The target is the DUF5678 domain-containing protein from Nitrososphaeria, and the binder is a nanobody, with each chain numbered sequentially from its first residue.

Target sequence: MNPQMFMDFELDKLRELKDNYKWLYSNYEVFKRNYKNQFIAIKDEVHLDNDIDLERLLQRLKQNNFNGPIAIEYIYG

Starting nanobody sequence: QVQLQESGGGLVQAGGSLRLSCAASGNIFSNNTMGWYRQAPGKEREFVAAISFRGKTLYADSVKGRFTISRDNAKNTVYLQMNSLKPEDTAVYYCASKAYPYWGQGTQVTVSS

This is the structural model for those sequences.
């Protein structure tokens, strides 16, 4: 991968991550009502998983081997 | 009033196929990503597949290549075609809309060896 293609690839990942967080915050009140005091994982307008324990959540996300960035956020109650 | 209704579960031999359906009310379905989750006895509910309103799909690694999610926006219905079923796929399958806790009653899928 040449330097230009590498930079374009990394910028696309950052855009995807930004879009995942944007969608998460657009729906934050729903998450606050339903997942209070939990970590949630969001990708491509999908609620993938949630857990009160971050390590358990990360382990399950890793086992699923999703391509591309996942937004992870703690939902304050 | 029922907002999500799953159907199509049953008992099937390993290697077999089933097609699940989920009928949803329009306000649950329209412009929303729809998904399937499953829960086996003694385990946490896990993500299976999702489809955006525009048709972009996402699958859990354990079902990739065997399951296909689809939707019929005219009928407010989402489907899960399950092929090459394994005993490990045995679970209650739930339909869901985006982040809302609109879970159906679930439909039991039992895969015998």
């Amino acid at each position: 991968m040449n330097p230009q293609m590498f930079m374009d690839f990394e910028l696309d990942k950052l855009r995807e991550l930004k879009d995942n967080y944007k969608w998460l915050y657009s729906n934050y009140e729903v998450f606050k009502r339903n997942y209070k005091n939990q970590f949630i994982a969001i990708k491509d307008e999908v609620h993938l998983d949630n857990d009160i324990d971050l390590e358990r959540l990360l382990q399950r996300l890793k086992q699923n081997n999703f391509n591309g960035p996942i937004a992870i956020e703690y939902i304050y109650g | 009033q029922v907002q999500l209704q799953e159907s199509g579960g049953g008992l099937v031999q390993a290697g077999g196929s089933l097609r699940l359906s989920c009928a949803a009310s329009g306000n649950i379905f329209s412009n929303n990503t729809m998904g399937w989750y499953r829960q086996a006895p003694g385990k946490e509910r896990e993500f299976v597949a999702a489809i955006s309103f525009r048709g972009k799909t996402l699958y859990a690694d354990s079902v990739k290549g065997r399951f296909t999610i689809s939707r019929d926006n005219a009928k407010n219905t989402v489907y899960l075609q399950m092929n090459s079923l394994k005993p490990e796929d045995t679970a209650v399958y739930y339909c869901a809309s985006k982040a809302y806790p609109y879970w159906g009653q679930g439909t039991q899928v039992t895969v015998s060896s």

The structures, contacts and changes in binding described here all come from computer modelling; none has been measured in a laboratory.

## Trial 1: A50R and L58F

Both substitutions fall in CDR2. In the starting design, the binder's Ala50 packs against the target's Val46, while Leu58 lies across Lys43, Val46 and Phe66. The first variant puts a long, charged arginine at 50 and an aromatic ring at 58.

The pair is predicted to impair binding, so the starting design remains the best design so far. The model does not place the new side chains reliably, so their contacts cannot be read. One plausible reason is that arginine brings bulk and charge to a spot where a small residue met a hydrophobic one.

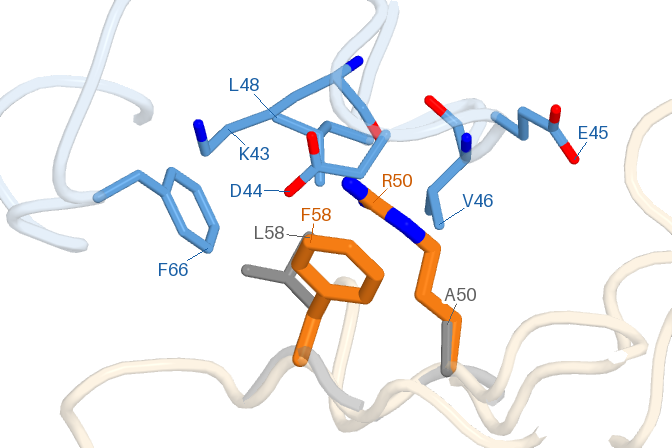
A50R and L58F laid onto the earlier design's pose, with the old side chains gray, the new ones orange and target residues including Val46 and Phe66 blue. Dashes in these pictures mark polar contacts in a single prediction; only those that persist from model to model count as bonds in the text.

## Trial 2: L58W and P101L

Leu58 is substituted again, this time by tryptophan, still facing target residues Lys43, Val46 and Phe66. In CDR3, Pro101, which packs on the target's Asn34, becomes leucine.

This variant, too, is predicted to impair binding, and it is not carried forward. Neither new side chain has a dependable modelled position. Tryptophan is much larger than leucine and may crowd the patch, though the trial cannot separate its effect from that of Leu101.

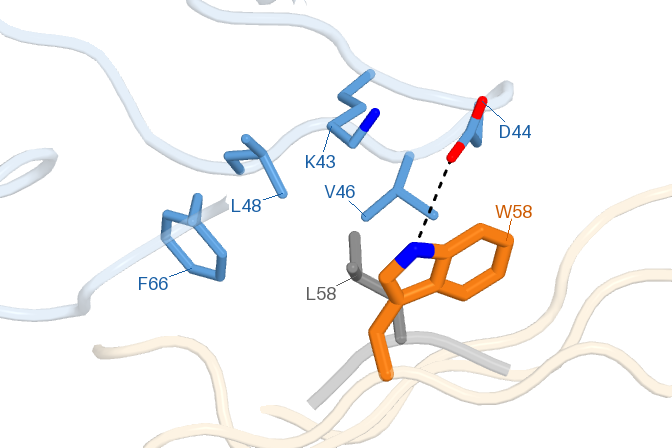
L58W beside target residues Lys43, Val46, Leu48 and Phe66.

## Trial 3: K56L and L58F

The binder's Lys56, in CDR2, packs on the target's Asp44 and forms a salt bridge with it. Here it becomes leucine, while Leu58 again becomes phenylalanine.

Binding is predicted to be impaired, leaving the starting design in place. The new contacts are uncertain, but leucine has no charge with which to answer Asp44, a likely part of the loss. Phe58 may contribute as well.

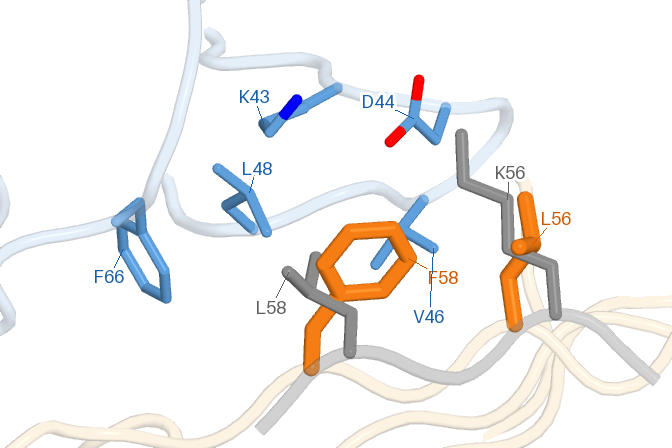
K56L and L58F near target residues Asp44, Val46 and Phe66.

## Trial 4: A99T and P101A

Both substitutions are in CDR3. Ala99 packs on the target's Phe31, and Pro101 on its Asn34. Threonine replaces the first and alanine the second.

The model predicts improved binding, and this variant becomes the best design so far. Thr99 reaches Val30 as well as Phe31, and its backbone hydrogen-bonds to Asn34; Ala101 still packs on Asn34. Elsewhere, the binder's Arg54 gains a salt bridge with Glu45. Threonine's greater size may explain the broader packing, but the two substitutions were not tested apart.

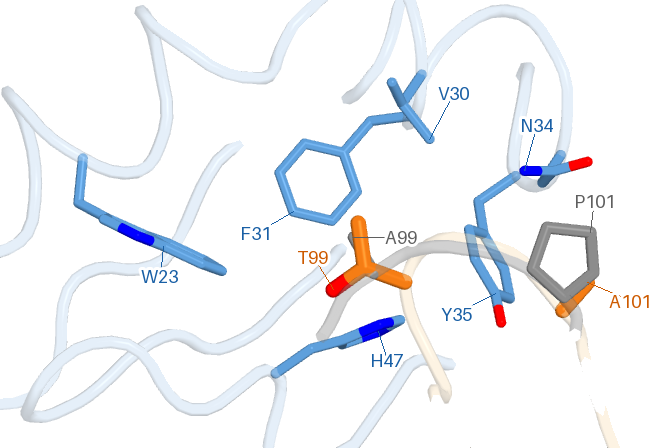
A99T and P101A near target residues Val30, Phe31 and Asn34.

## Trial 5: S52P and Y100W

Ser52, in CDR2, packs on the target's Glu45; Tyr100, in CDR3, packs on Val30. The variant carries proline at 52 and tryptophan at 100.

Binding is predicted to be greatly impaired, and the best design so far is unchanged. No reliable contacts can be described for either newcomer. Proline is rigid and lacks serine's hydroxyl, which may suit the ground beside Glu45 poorly; the larger Trp100 could equally be at fault.

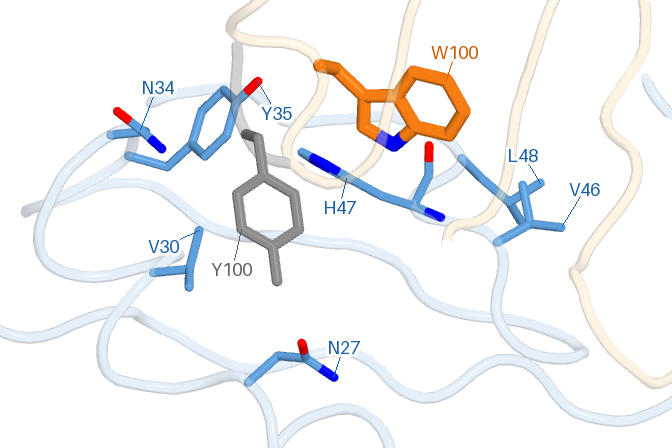
Y100W laid onto the earlier design's pose, near target residues Val30, Asn34 and His47.

## Trial 6: K56A and Y59S

Lys56 still pairs with the target's Asp44. Its CDR2 neighbor Tyr59 makes only slight contact with Phe66. Alanine and serine take their places.

A large loss of binding is predicted, so neither substitution is kept. The modelled positions are again unreliable. As with leucine, alanine offers no positive charge to Asp44, which probably hurts, but the share due to Tyr59 is unknown.

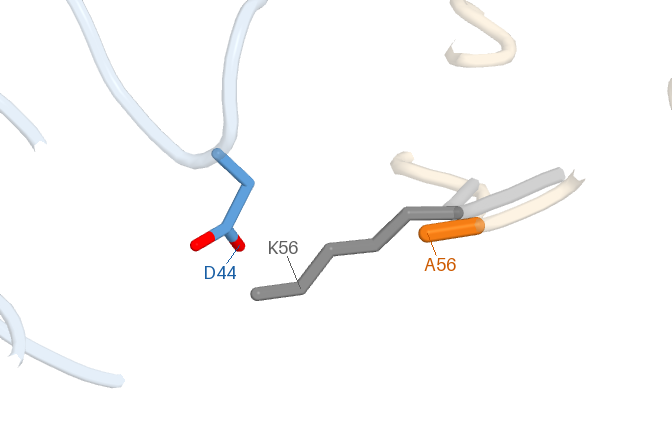
K56A laid onto the earlier design's pose, facing the target's Asp44.

## Trial 7: K56R and Y100F

Arginine replaces Lys56, keeping a positive charge opposite Asp44. Phenylalanine replaces Tyr100, keeping the ring near Val30 but dropping the hydroxyl.

Even these conservative substitutions are predicted to impair binding, and the design from Trial 4 stands. Since arginine keeps the charge, charge alone cannot account for the result. With no trustworthy view of the new contacts, the cause stays open.

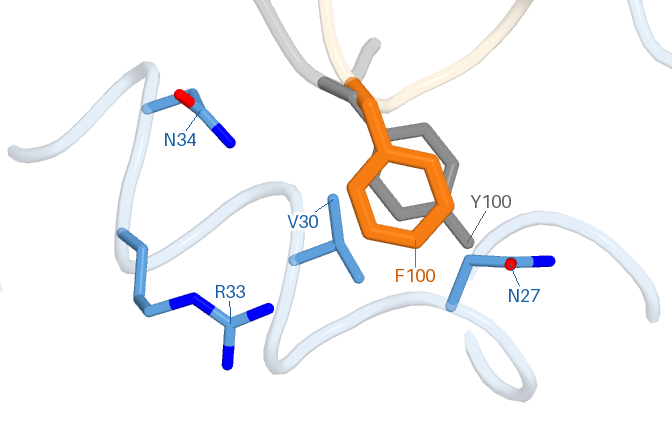
Y100F near target residues Val30 and Asn34.

## Trial 8: L58V and Y100I

Leu58 now packs on the target's Lys43, Val46, Leu48 and Phe66, and Tyr100 on Val30. Valine shortens the first side chain; isoleucine replaces the aromatic ring of the second.

The variant is predicted to improve binding and becomes the best design so far. Val58 keeps Val46, Leu48 and Phe66 but gives up Lys43, while Ile100 touches Val30 and Asn34 only lightly. Lys56 also gains packing and a salt bridge with Glu45. Valine's hydrophobic character suits its patch, but the contacts do not show which substitution brings the gain.

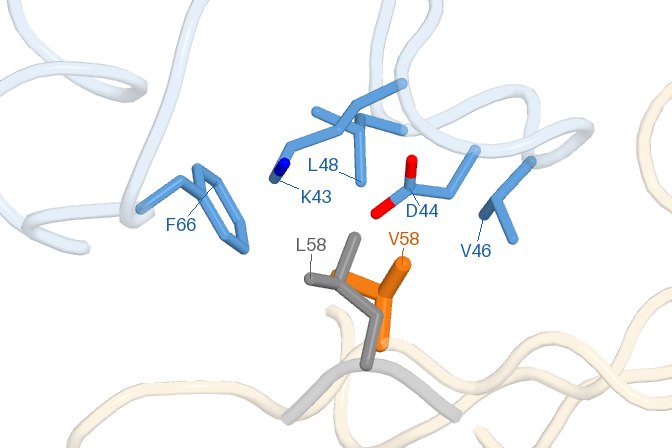
L58V against target residues Val46, Leu48 and Phe66.

## Trial 9: V58L and K98I

Val58 returns to leucine. In CDR3, Lys98, whose backbone hydrogen-bonds to the target's Tyr35 and which packs on His47, becomes isoleucine.

The predicted loss of binding is large, and the design from Trial 8 is retained. Leucine sat at 58 in earlier designs, so its return alone seems an incomplete explanation. The new contacts are too uncertain to settle the matter.

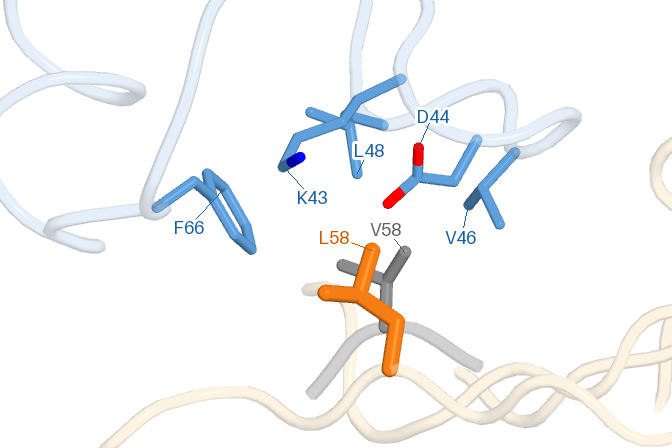
V58L beside target residues Lys43, Val46, Leu48 and Phe66.

## Trial 10: R54G and T99P

Arg54 forms a salt bridge with the target's Glu45. Thr99 packs on Val30 and Phe31, and its backbone hydrogen-bonds to Asn34. Glycine and proline replace them.

Binding is predicted to be greatly impaired, and neither substitution is adopted. Gly54 has no lasting contact with the target. Pro99 keeps its packing but loses the bond to Asn34, and contacts from Ser52, Lys98 and Ala101 disappear too, despite a new backbone bond between the binder's Asp61 and the target's Asn64. Proline's rigidity may disturb the CDR3 loop.

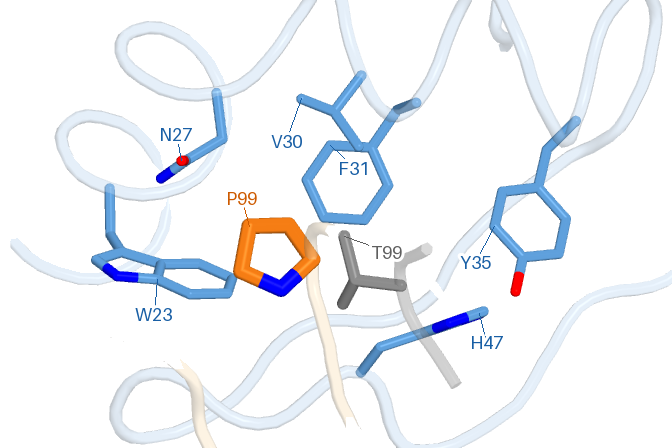
T99P near target residues Val30, Phe31 and Tyr35.

## Trial 11: T33S and R54S

Thr33, in CDR1, packs on the target's Val46 and its side chain hydrogen-bonds to the backbone of Glu45. Arg54 pairs with the Glu45 side chain. Both become serine.

This variant is predicted to improve binding and is carried forward. Ser33 keeps Val46 but loses its hydrogen bond; Ser54 exchanges the salt bridge for a hydrogen bond to Glu45. The backbone bond between Asp61 and the target's Asn64 appears here as well. These contacts do not clearly explain the gain, though serine remains polar enough to meet Glu45 without a full charge.

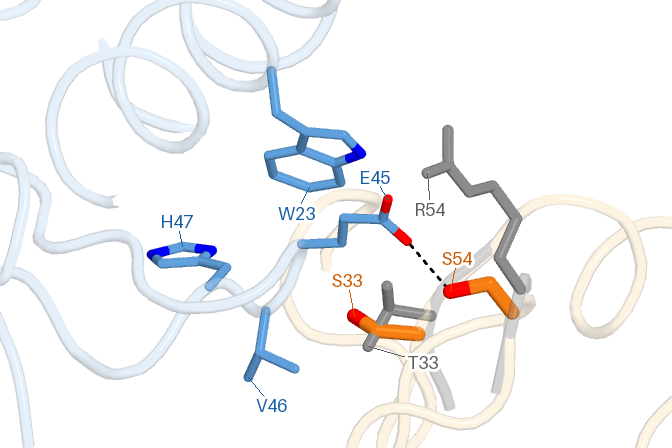
T33S and R54S near target residues Glu45 and Val46.

## Trial 12: S33A and T99Y

Ser33 packs on the target's Val46, and Thr99 on Val30 and Phe31, with its backbone bond to Asn34. Alanine removes the hydroxyl at 33; tyrosine adds a large ring at 99.

The variant is predicted to impair binding greatly, so both serine and threonine stay. Ala33 still meets Val46. Tyr99 turns to Trp23, Asn27 and Val30, hydrogen-bonding to Asn27, but the contacts with Phe31 and Asn34 are gone, as are Ser52's bond to Glu45 and Asp61's packing on Asn64. Tyrosine's bulk may be what displaces them.

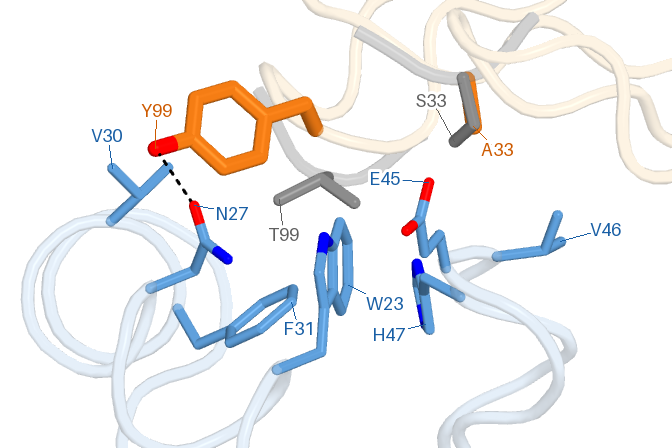
S33A and T99Y near target residues Trp23, Asn27, Val30 and Val46.

## Trial 13: S54G and V58I

Ser54 hydrogen-bonds to the target's Glu45, and Val58 covers Val46, Leu48 and Phe66. Glycine and isoleucine are substituted.

Predicted binding is essentially unchanged, and the design from Trial 11 continues. Ile58 adds Lys43 to valine's contacts, but Gly54 has none that last, and Ser52 and Lys56 lose contacts with Glu45. Isoleucine, like valine, is hydrophobic and fits the character of the patch; any gain there may offset losses elsewhere.

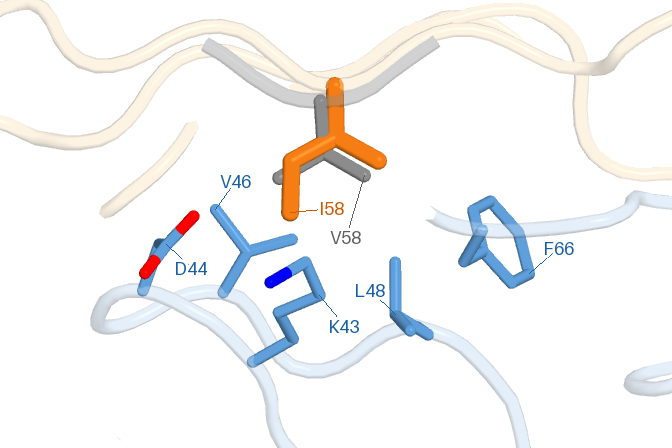
V58I against target residues Lys43, Val46, Leu48 and Phe66.

## Trial 14: T57V and A101L

Thr57 in CDR2 has no steady contact with the target, while Ala101 packs on Asn34. They become valine and leucine.

The model again predicts no real change, so the best design so far is kept. Val57 remains without steady contact. Leu101 packs on Asn34 and Tyr35, and Thr99 gains a hydrogen bond to His47. Leucine's larger surface explains the added packing, but it brings no predicted benefit.

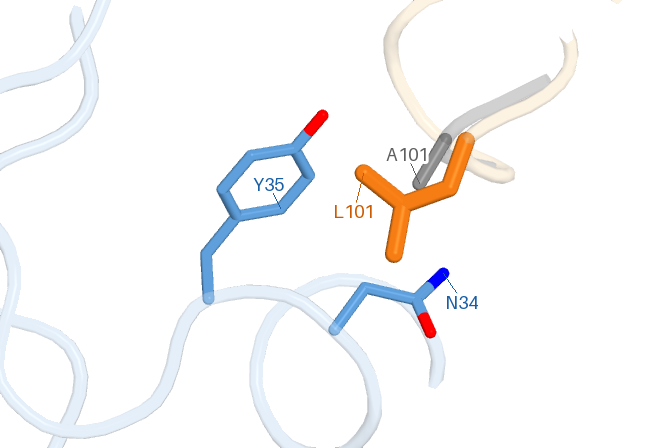
A101L near target residues Asn34 and Tyr35.

## Trial 15: V58N and K98S

Val58 packs on Val46, Leu48 and Phe66. Lys98 packs on His47, Leu48 and Asp49, hydrogen-bonds to Asn50, and makes a backbone bond to Tyr35. Asparagine and serine replace them.

Binding is predicted to suffer greatly, and the variant is set aside. The whole binder shifts on the target. Asn58 bonds to Lys43 and Asp44 but leaves the hydrophobic patch, while Ser98 moves to Trp23 and the backbone of Glu45. Polar asparagine is a poor match for that patch, a likely contributor alongside the change at 98.

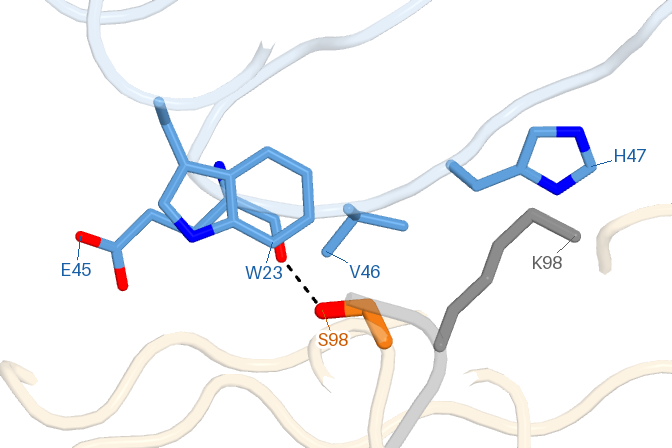
K98S with the old binder laid onto the new pose, near target residues Trp23, Glu45 and His47.

## Trial 16: V58D and I100F

Aspartate is placed at 58, opposite the target's Val46, Leu48 and Phe66. At 100, phenylalanine replaces an isoleucine that only grazes Val30 and Asn34.

A large impairment is predicted, with the best design so far unaltered. The new contacts cannot be read with confidence. Setting a negative charge against a hydrophobic patch is probably costly, though Phe100 may add to the loss.

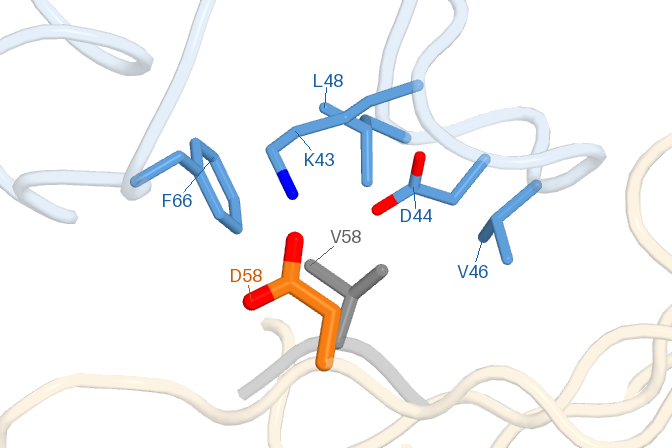
V58D facing target residues Val46, Leu48 and Phe66.

## Trial 17: S52T and T57D

Ser52 packs on and hydrogen-bonds to the target's Glu45; Thr57 still has no steady partner. Threonine and aspartate are substituted.

The variant is predicted to impair binding and is not kept. Thr52 packs on Glu45 without the hydrogen bond, and Asp57 gains no steady contact. Ser54 also loses its bond to Glu45, while Ser33 trades its Val46 packing for a bond to the backbone of Glu45. A new negative charge near Asp44 and Glu45 may be unfavorable.

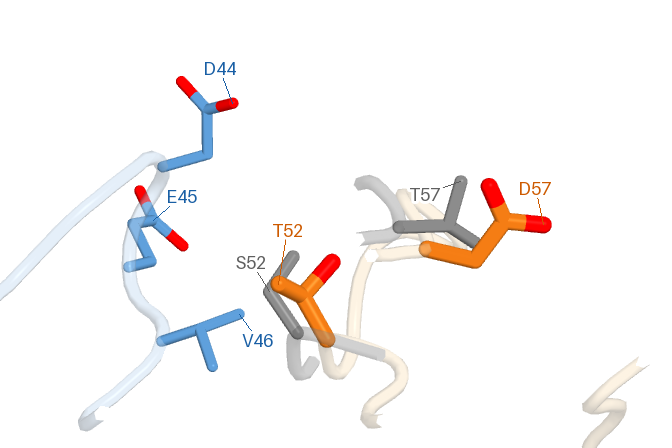
S52T and T57D near target residues Asp44, Glu45 and Val46.

## Trial 18: F53S and K98T

Phe53, in CDR2, makes no steady contact with the target. Lys98 has the wide set of contacts described in Trial 15, from Tyr35 to Asn50. Serine and threonine take over.

Binding is predicted to improve, making this variant the best design so far. Ser53 also lacks steady contact. Thr98 keeps the backbone bond to Tyr35 and packing on His47, and its side chain hydrogen-bonds to both the backbone and side chain of His47. Tyr37 gains a bond to the backbone of Leu48, and Glu44 a salt bridge with Arg60, although Thr99 loses contacts with Val30 and Asn34. Holding Tyr35 and His47 may matter, since Ser98 lost both.

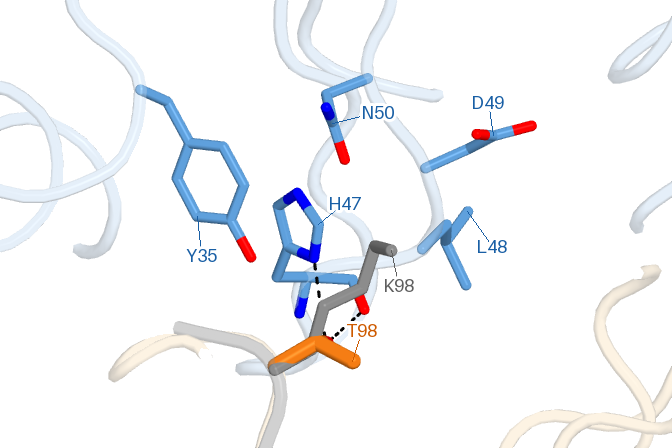
K98T near target residues Tyr35, His47, Asp49 and Asn50.

## Trial 19: S54R and T99P

Ser54 hydrogen-bonds to the target's Glu45, and Thr99 packs on Phe31. Arginine and proline are substituted.

The pair is predicted to impair binding greatly, so the design from Trial 18 is retained. Arg54 forms a salt bridge with Glu45, and Pro99 packs on Trp23, Asn27, Val30 and Phe31. Yet Tyr37 loses its bond to Leu48, and Ser52 and Lys56 lose packing on Glu45. More contacts at the substituted positions do not ensure better predicted binding; proline's rigidity is again a possible cause.

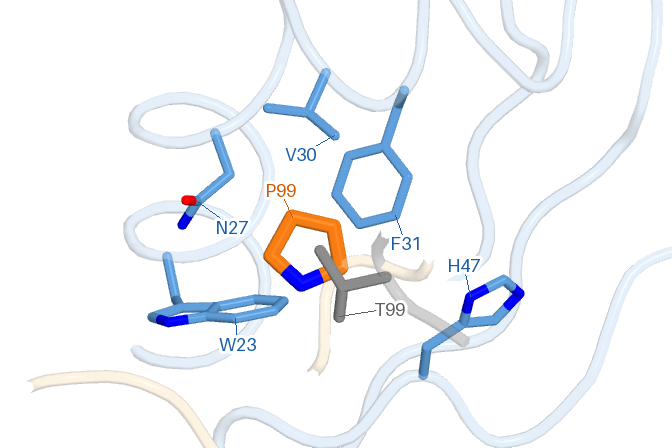
T99P near target residues Trp23, Asn27, Val30 and Phe31.

## The final design and its lessons

The overall best is the design from Trial 18, predicted to bind far better than the starting nanobody.

Final nanobody sequence: QVQLQESGGGLVQAGGSLRLSCAASGNIFSNNSMGWYRQAPGKEREFVAAISSSGKTVYADSVKGRFTISRDNAKNTVYLQMNSLKPEDTAVYYCASTTIAYWGQGTQVTVSS

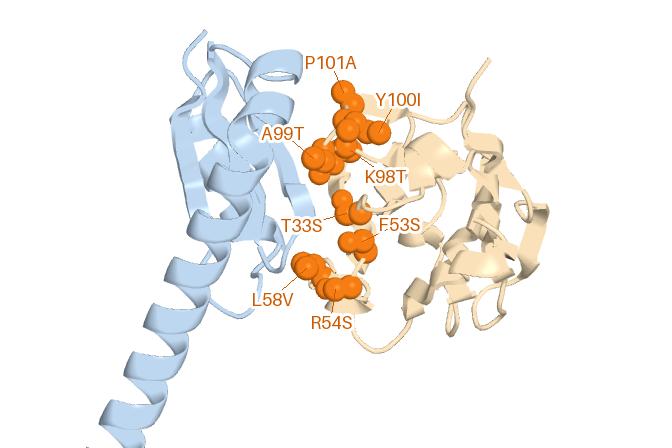
The whole final complex, with the target pale blue, the binder pale orange and the side chains that differ from the start shown as orange spheres.

The predictions favor a compact hydrophobic side chain at binder position 58, against the target's Val46, Leu48 and Phe66. Valine is in the final design and isoleucine held level; aromatic, polar and acidic replacements all appeared in losing pairs. Small Ala50 and Ser33 also pack on Val46, and arginine at 50 or alanine at 33 came with losses.

Near the acidic Asp44 and Glu45, the predictions favor keeping Lys56. Leucine, alanine and even arginine there accompanied poorer results, so positive charge appears useful but not sufficient. Ser52 and Ser54 suit Glu45 through hydrogen bonds. Proline or threonine at 52 came with losses, whereas glycine at 54 was tolerated in one pair and not in another.

In CDR3, the favored pattern is threonine at 98 for Tyr35 and His47, threonine at 99 for Phe31, and a small residue at 101 beside Asn34, where leucine was also tolerated once. At 100, isoleucine fared better than the aromatics, despite slight contact. Proline or tyrosine at 99 is best avoided. Because every trial changed two positions together, these remain predicted preferences, not isolated effects.